# Replacements in a nanobody modelled against a STAS domain protein

The starting design is a 126-residue nanobody (VHH) directed at a STAS domain-containing protein from Alphaproteobacteria. All structures and binding outcomes here are computed, and none has experimental support.

Target sequence: MIKTETLAGVVIFVIDTQRLDASNATAFHSQLSPLIKGHDRIILDFTSVEFMDSTGIGALVGVTKGKDTDARIAMCGLTPAVETIFKLLRMDMFFLVAADRSDAIALLEAS

Starting nanobody sequence: EVQLVESGGGLVQPGGSLRLSCAASGRTLSNGTMAWFRQAPGQEREFVAGIVWRVGPTLYADSVRGRFTNSRDNSKNTLYLQMNSLRAEDTAVYYCAASESSFYSLIRDPDDYDYWGQGTLVTVSS

In silico complex, binder last:
């Protein structure tokens, strides 16, 4: 459920599922955790994701617990519904939340 | 409540420079967003540059990238916009805006800003 694209200095993980919820949260965590290791500038592209529940969000936050604190993780492509949940849960505390890939890249390059 | 006062506008020749200031008073937006917008006659407000205070990096509109530099002075609660290589199309009233939001995904939309200054006019003309 995760596709990898690379650019100079930035890796983009495309989250290729319509839902991130209890049915796939464990698989998501298991697939993403090893992939983000060894990268300093990471973009999570949620363009395909239409729904997330608390289990899915917990898995997303949990992926960052094993990651180096020097790593920069941005996300982009959130639907308005998912973005509203992210605001309520203060996901800006864990991620740089950008509108699209272009802004996510610019933020990571400026950091 | 937050009050924003812009200054530094004026008349300048093409290729010239100006530095705008936006002084924020009242409640400090230590977790919020500040941005510059501009509006030419007959046009909608256009995003220029914006920053989430606590995070630090500025996002720029493509039309000003490389020419304009945003910076902040936390001790004075002041946002600066250094405008270099000015062009006729940069002529506009420049507004400072502030929001309690800390999401870069909302930074470009004027509807997400709660506080606005009165504006300062920049005219770029021969």
């Amino acid at each position: 459920m995760i596709k990898t694209e690379t650019l100079a200095g930035v890796v983009i993980f495309v989250i290729d599922t319509q839902r991130l919820d209890a049915s796939n949260a464990t698989a998501f965590h298991s697939q993403l955790s090893p992939l983000i290791k060894g990268h300093d500038r990471i973009i999570l592209d949620f363009t395909s994701v239409e729904f997330m529940d608390s289990t899915g969000i917990g898995a997303l936050v949990g992926v960052t617990k094993g990651k180096d604190t020097d790593a920069r993780i941005a996300m982009c492509g959130l639907t308005p519904a998912v973005e509203t949940i992210f605001k309520l849960l203060r996901m800006d505390m864990f991620f740089l939340v950008a509108a699209d890939r272009s802004d996510a890249i610019a933020l990571l390059e400026a950091s | 409540e937050v009050q924003l006062v812009e200054s530094g506008g004026g008349l300048v020749q093409p290729g010239g420079s100006l530095r705008l200031s936006c002084a924020a008073s009242g409640r400090t937006l230590s977790n919020g967003t500040m941005a510059w917008f501009r509006q030419a006659p007959g046009q909608e407000r256009e995003f220029v540059a914006g920053i989430v205070w606590r995070v630090g990096p500025t996002l720029y509109a493509d039309s000003v990238r490389g020419r304009f530099t945003n910076s902040r002075d936390n001790s004075k609660n002041t946002l600066y916009l250094q405008m270099n290589s000015l062009r006729a199309e940069d002529t506009a009233v420049y507004y400072c805006a502030a929001s309690e939001s800390s999401f870069y995904s909302l930074i470009r939309d004027p509807d997400d800003y709660d506080y606005w200054g009165q504006g300062t006019l920049v005219t770029v003309s021969s």

Residues are numbered sequentially along each chain, not by an antibody scheme. The binder sits on the target through CDR3 and CDR2. In CDR3, the backbones of Y104 and S105 hydrogen-bond to the backbone of target V97, in a loop. Binder F103 packs among target F86, K87, D92 and V97, and binder L106 also rests on K87. Binder S102 and S105 hydrogen-bond to target D92 and E83, respectively.

A target helix bearing D103, L107 and A110 receives binder Y104 and the CDR2 residues P57 and L59, and its D103 forms a salt bridge with binder R108. Binder R54 lies near the like-charged target R90. Each mutant is compared with the running best, initially this design.

## F103A

The F103A mutant is built from the running best and is predicted to be the weaker binder. The phenylalanine ring packs against target F86, K87, D92 and V97, whereas alanine only grazes E83 and D92. Binder S105 and L106 also lose their packing on target V97 and K87, although L59 gains target A106. A methyl group probably leaves too much of this partly nonpolar site unfilled.

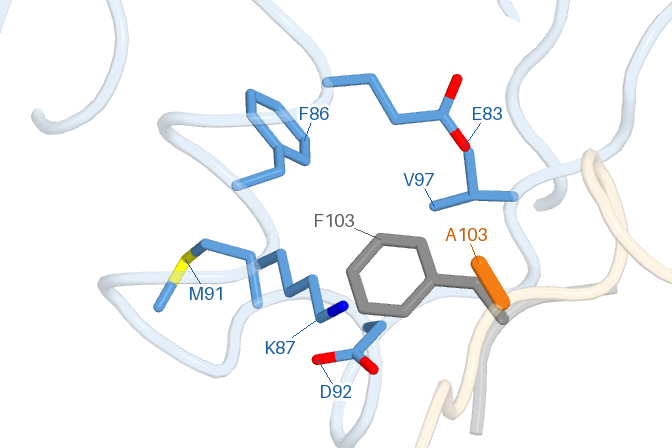
F103A with target E83, F86, K87, M91, D92 and V97; in the close-ups the old side chain is gray, the new one orange and the target's residues blue. These views use one predicted model apiece and draw its polar contacts as dashes; the text counts only contacts that most of the models share.

## L59W/S102G

With L59W/S102G, the binder is predicted to bind far less readily. No reliable pose emerges, so the new contacts are unknown. Tryptophan may be too bulky where leucine lies against target D103 and L107, and glycine lacks the hydroxyl that serine offers to target D92. The two effects cannot be separated.

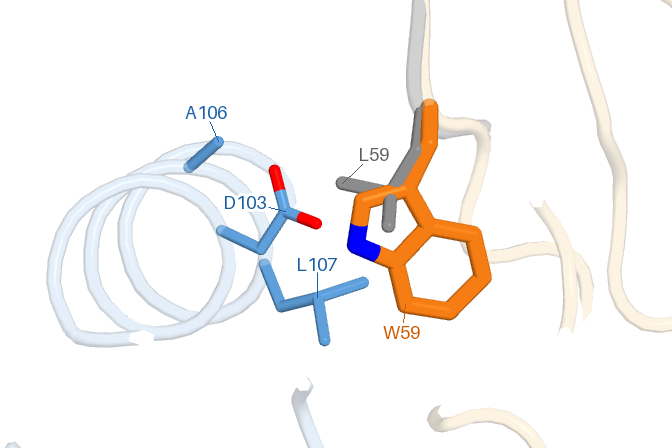
L59W, laid onto the earlier design's pose, with target D103, A106 and L107.

## S105D

Once S105D is introduced, the binder is expected to hold the target more loosely. This CDR3 position keeps its backbone bond to target V97 and its packing along V97 to A99, but the hydrogen bond to target E83 gives way to two carboxylates close together. Their repulsion is the likely cost. Binder L106 also leaves target K87.

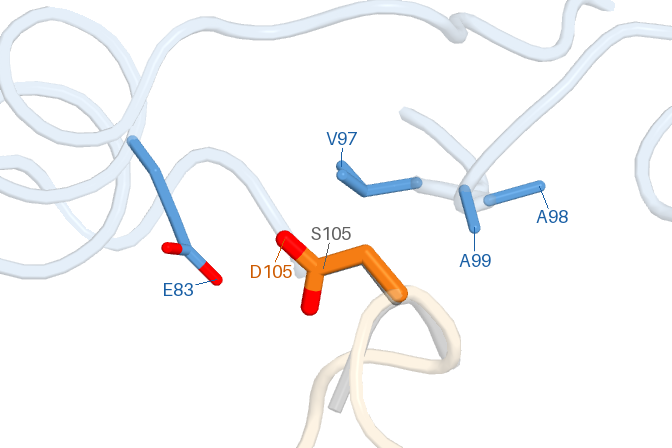
S105D with target E83, V97, A98 and A99.

## R54K/F103W

The R54K/F103W mutant is the weaker binder in the prediction. Lysine no longer sits near target R90 and finds no stable partner. Tryptophan keeps the phenylalanine's contacts and adds target M91, while binder L59 gains target A106. However, binder Y104 loses its backbone bond to target V97, and L106 its packing on K87. The larger ring may disturb the backbone pairing, though neither replacement is tested alone here.

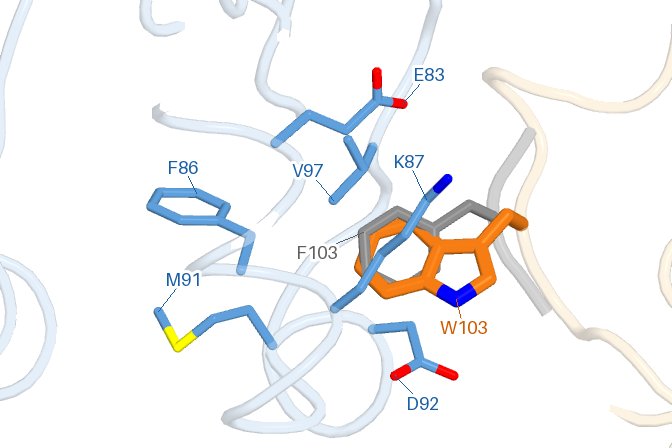
F103W with target E83, F86, K87, M91, D92 and V97.

## Y104V

Carrying Y104V, the binder is predicted to engage the target far less readily. Tyrosine pairs its backbone with target V97 and packs on target L107; with valine, the complex cannot be placed with confidence. Valine could in principle make the same backbone bond, which suggests that the tyrosine side chain helps hold this stretch of CDR3 in place.

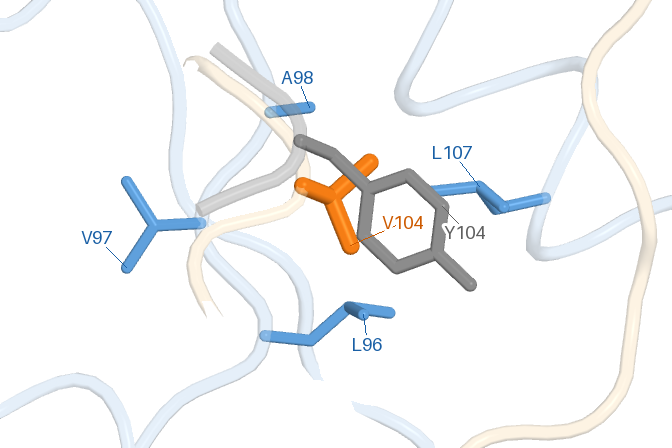
Y104V with target L96, V97, A98 and L107.

## S102K/F103W

With S102K/F103W in place, modelled binding is looser. Lysine gives up the serine's hydrogen bond and packing with target D92 and brings a positive charge close to target R90. Tryptophan touches the same residues as phenylalanine. Binder P57 gains target L107, and L106 loses target K87. Charge repulsion is a plausible contributor, but its share cannot be separated from that of the larger ring.

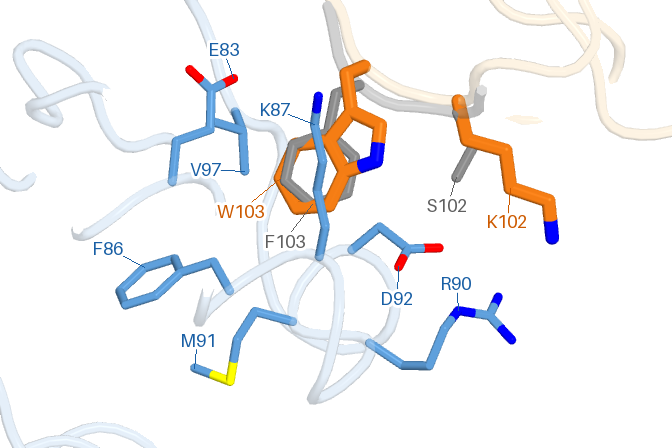
S102K/F103W with target E83, F86, K87, R90, M91, D92 and V97.

## L59F/F103K

The L59F/F103K mutant is predicted to be by far the weaker binder, and it has no dependable pose. Lysine puts a flexible, charged chain where the ring meets target F86, V97 and the positive K87. Phenylalanine puts a rigid ring where leucine meets target D103 and L107. Either could be responsible.

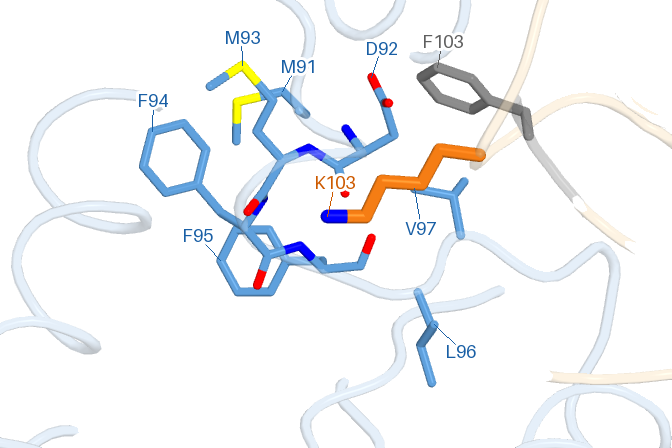
F103K, laid onto the earlier design's pose, with target M91, D92, M93, F94, F95, L96 and V97.

## Y104R

With Y104R, the binder is expected to bind much less readily. The model no longer settles on a position for it, so the contacts with target V97 and L107 cannot be followed. Arginine has ample length, but its charged tip is probably a poor substitute for an aromatic face against leucine.

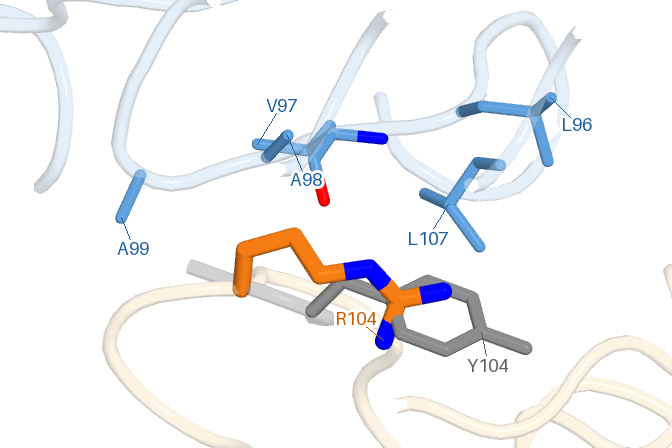
Y104R with target L96, V97, A98, A99 and L107.

## Y104S/R108K

Once Y104S/R108K is introduced, predicted binding is far looser, and the pose is uncertain. Serine keeps a hydroxyl but removes the ring that covers target L107. Lysine preserves the charge of binder R108, though with less reach and fewer hydrogen-bond donors for target D103. Earlier mutants make position 104 the likelier cause, leaving the effect of R108K unknown.

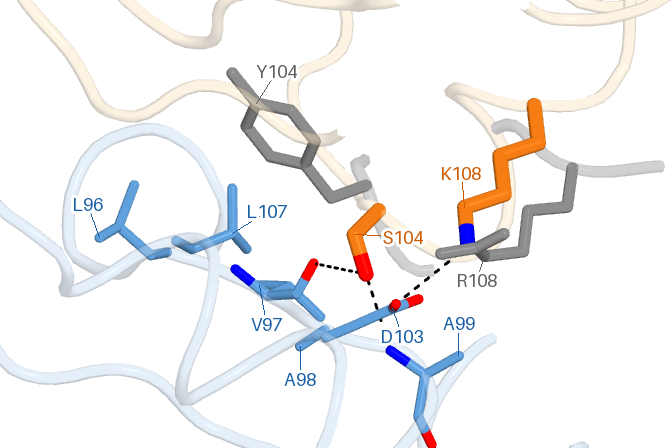
Y104S/R108K with target L96, V97, A98, A99, D103 and L107.

## L59V/S105N

The L59V/S105N mutant is computed to be a much weaker binder and yields no trustworthy pose. Valine may fall short of target D103 and L107. Asparagine avoids a negative charge beside target E83, but may be too large for the serine's place along target V97 to A99. Neither explanation is tested separately.

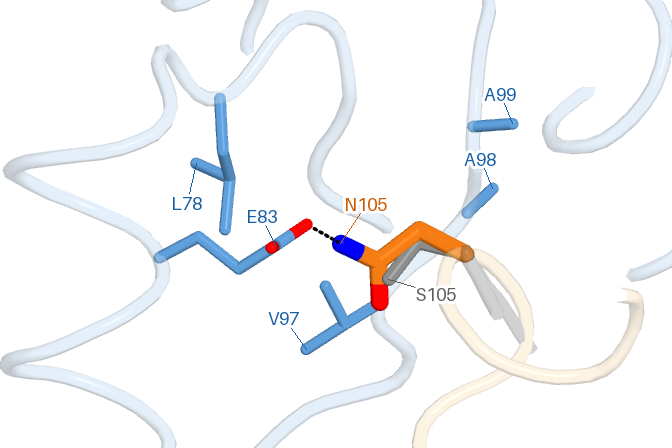
S105N with target L78, E83, V97, A98 and A99.

## Y104W

Carrying Y104W, the binder is predicted to bind far less readily. Tryptophan retains an aromatic surface for target L107, yet no credible pose results. Taken with valine and arginine, this suggests that the site beside target V97 needs the particular size and shape of tyrosine, and that aromatic character alone is insufficient.

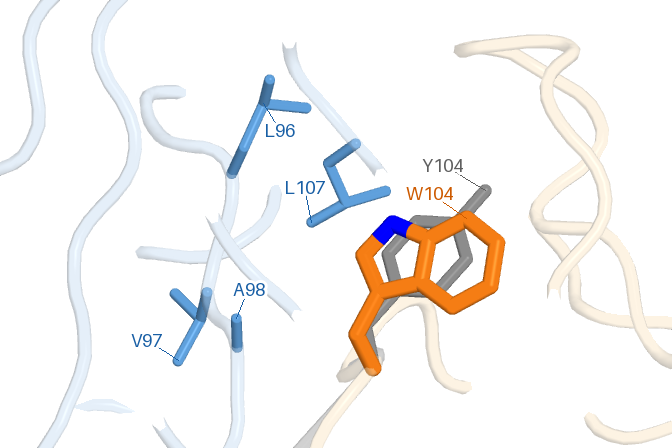
Y104W with target L96, V97, A98 and L107.

## L59Y

With L59Y in place, the modelled hold on the target is far looser, and the binder has no well-defined placement. This mutant isolates position 59, where leucine packs on target D103 and L107. A long, rigid ring probably fits poorly against that helix, consistent with the paired mutants carrying tryptophan or phenylalanine here.

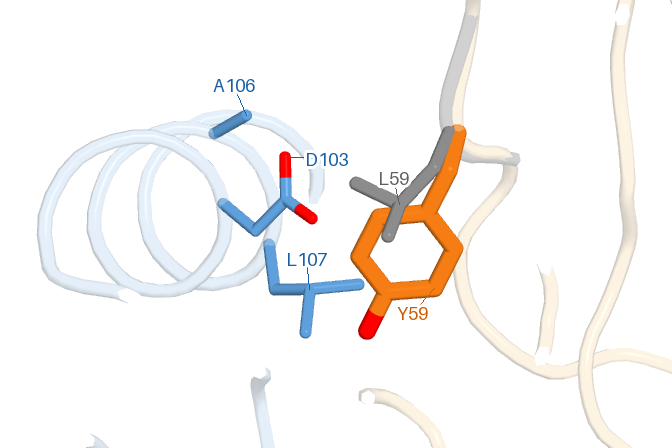
L59Y, laid onto the earlier design's pose, with target D103, A106 and L107.

## S102N

The S102N mutant is predicted to be the stronger binder and becomes the running best. Asparagine still packs on target D92 but does not keep the serine's hydrogen bond. Neighbouring binder F103 gains packing on target E83, while L106 loses it on K87. A neutral amide may suit the space near target D92 and R90 and let the ring seat better, although the contacts explain the gain only in part.

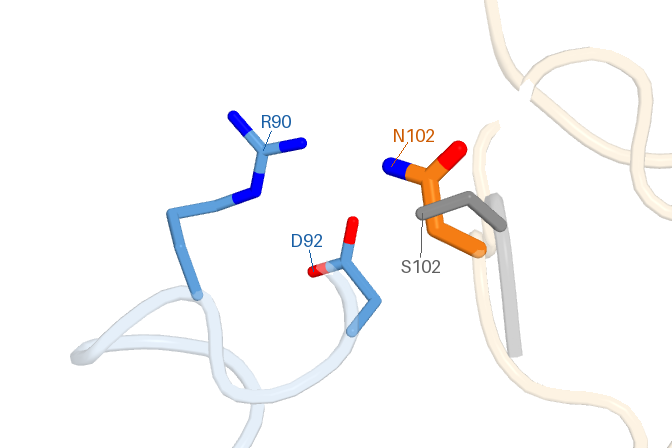
S102N with target R90 and D92.

## E100P/L106G

With E100P/L106G added, the binder is predicted to bind more readily, and both replacements are carried forward with S102N. Binder position 100 has no persistent target contact before or after. Binder L106 by now only brushes target E83 and K87, and glycine makes no steady contact. Direct contacts therefore do not explain the gain. Proline may restrain CDR3 and glycine may ease a turn, but neither can be credited individually.

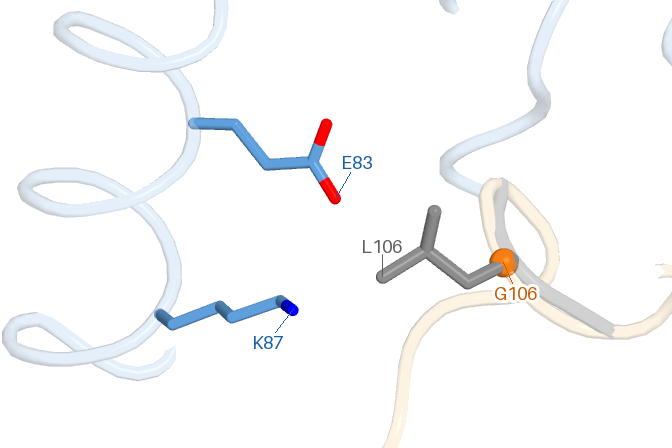
L106G with target E83 and K87.

## P57A

Once P57A is introduced, the binder is expected to hold the target far more loosely. In the running best, this CDR2 proline packs on target L107 and A110; alanine retains only L107. Binder V52 gains contact with L107, and R54 is no longer close to target R90. So large a loss from so modest a contact change suggests that proline also sets the shape of CDR2.

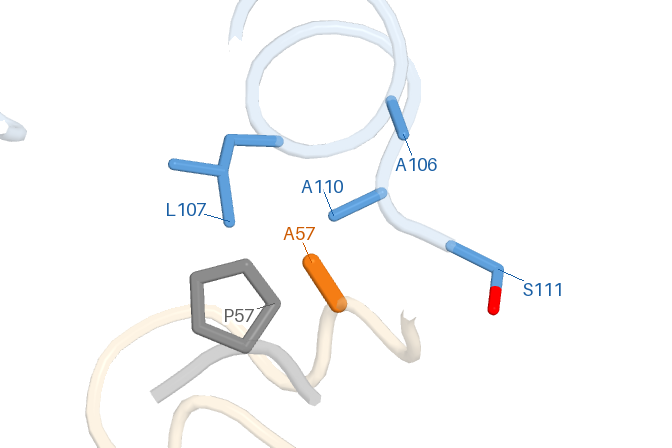
P57A with target A106, L107, A110 and S111.

## F103W/D112N

The F103W/D112N mutant is predicted to be much the weaker binder. Tryptophan trades the phenylalanine's contact with target E83 for M91, and binder S105 gains packing on target V97. CDR3 position 112 has no lasting target contact as either aspartate or asparagine. The visible changes point toward the ring, but an indirect effect of removing the charge cannot be excluded.

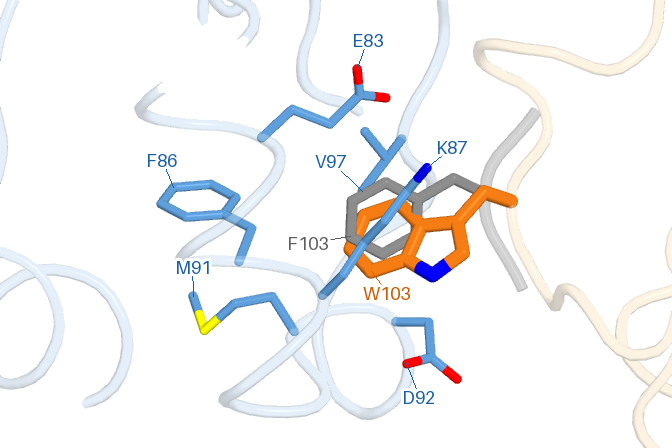
F103W with target E83, F86, K87, M91, D92 and V97.

## P57A/F103W

With P57A/F103W, the binder is predicted to bind far less readily, and its pose shifts. Alanine again loses target A110, and tryptophan loses target F86. Binder S101 now hydrogen-bonds to target D92, and N102 exchanges its packing on that residue for a bond to its backbone. Binder S105 leaves target A98, and R54 leaves the vicinity of R90. The new hydrogen bonds apparently do not compensate, and P57A alone is already costly.

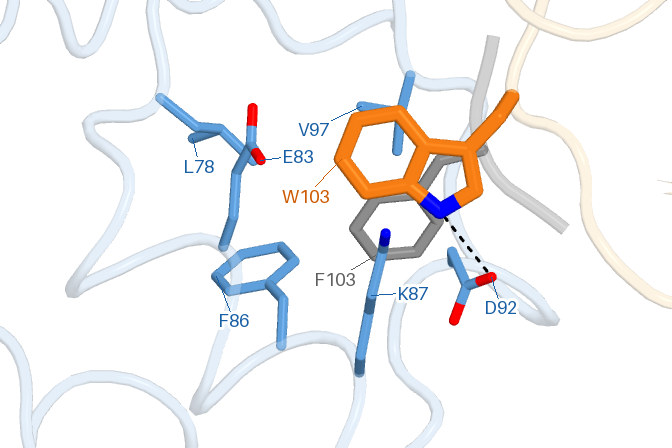
F103W with target L78, E83, F86, K87, D92 and V97.

## V52I/P57A

With V52I/P57A in place, computed binding is far looser, with no reliable pose. Binder V52, in CDR2, has no steady target contact in the running best but reaches target L107 when P57 becomes alanine. The extra carbon of isoleucine does not make up for the missing proline; its effect alone is unknown.

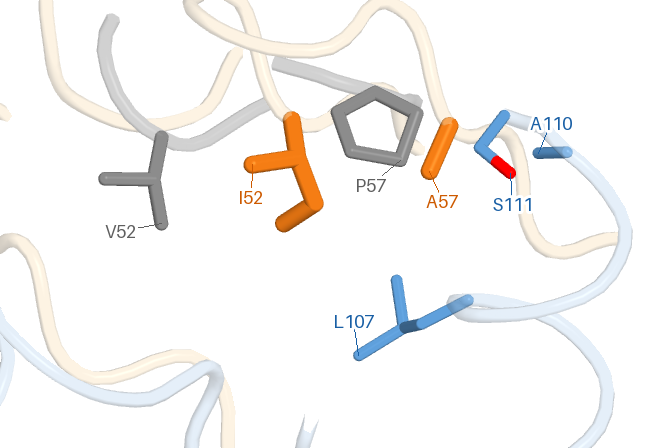
V52I/P57A with target L107, A110 and S111.

## F103W

The F103W mutant is by far the weaker binder in the prediction. Tryptophan keeps target F86, K87, D92 and V97 but loses E83. Binder S105 gains packing on V97, and R54 is no longer near target R90. The contact changes are small for such a loss, but this replacement alone is enough to cause it. Since alanine is also unfavorable, the site probably prefers a ring of phenylalanine's size.

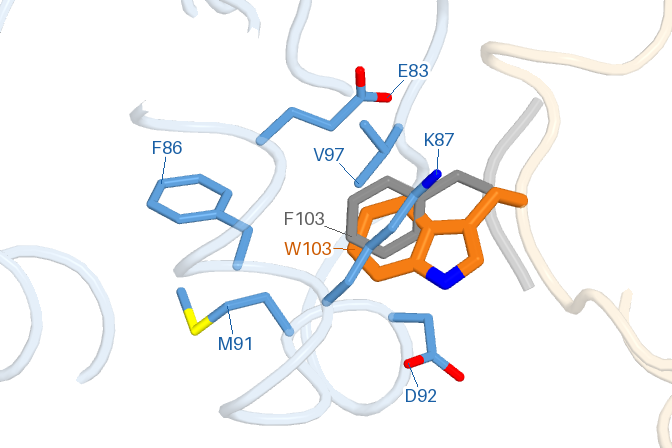
F103W with target E83, F86, K87, M91, D92 and V97.

## The best design overall

The best design carries E100P/S102N/L106G. It is predicted to bind far better than the start, and its interface is modelled with confidence. The backbone pairing with target V97 persists, binder F103 additionally reaches target E83, and binder R54 forms a salt bridge with target D92 while remaining near R90.

Final nanobody sequence: EVQLVESGGGLVQPGGSLRLSCAASGRTLSNGTMAWFRQAPGQEREFVAGIVWRVGPTLYADSVRGRFTNSRDNSKNTLYLQMNSLRAEDTAVYYCAASPSNFYSGIRDPDDYDYWGQGTLVTVSS

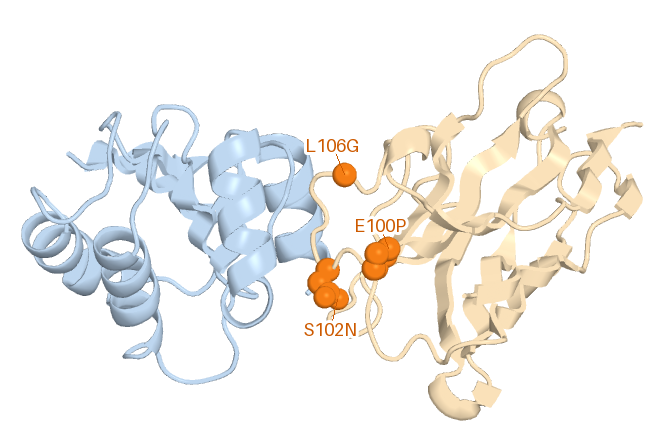
The whole final complex, with the target pale blue, the binder pale orange and the side chains that differ from the start as orange spheres.

## What this target wants from a binder

The predictions favor a CDR3 that pairs its backbone with target V97 through positions 104 and 105. They favor phenylalanine at binder 103, among target E83, F86, K87, D92 and V97; tyrosine at 104, against target L107; and a small hydrogen-bond donor, serine, at 105 beside target E83. Neutral asparagine is preferred to serine at binder 102, and proline at 100 with glycine at 106 is favored as a pair.

Along the target helix from D103 to A110, the predictions favor proline at binder 57 and a medium aliphatic side chain, leucine, at 59. Binder R108 and R54 supply salt bridges, though neither is tested alone.

They disfavor alanine at binder 57, an aromatic ring at 59, alanine or tryptophan at 103, every tested substitute for Y104, and a negative charge at 105. Lysine at 102, near target R90, is also suspect, on the evidence of a paired replacement only.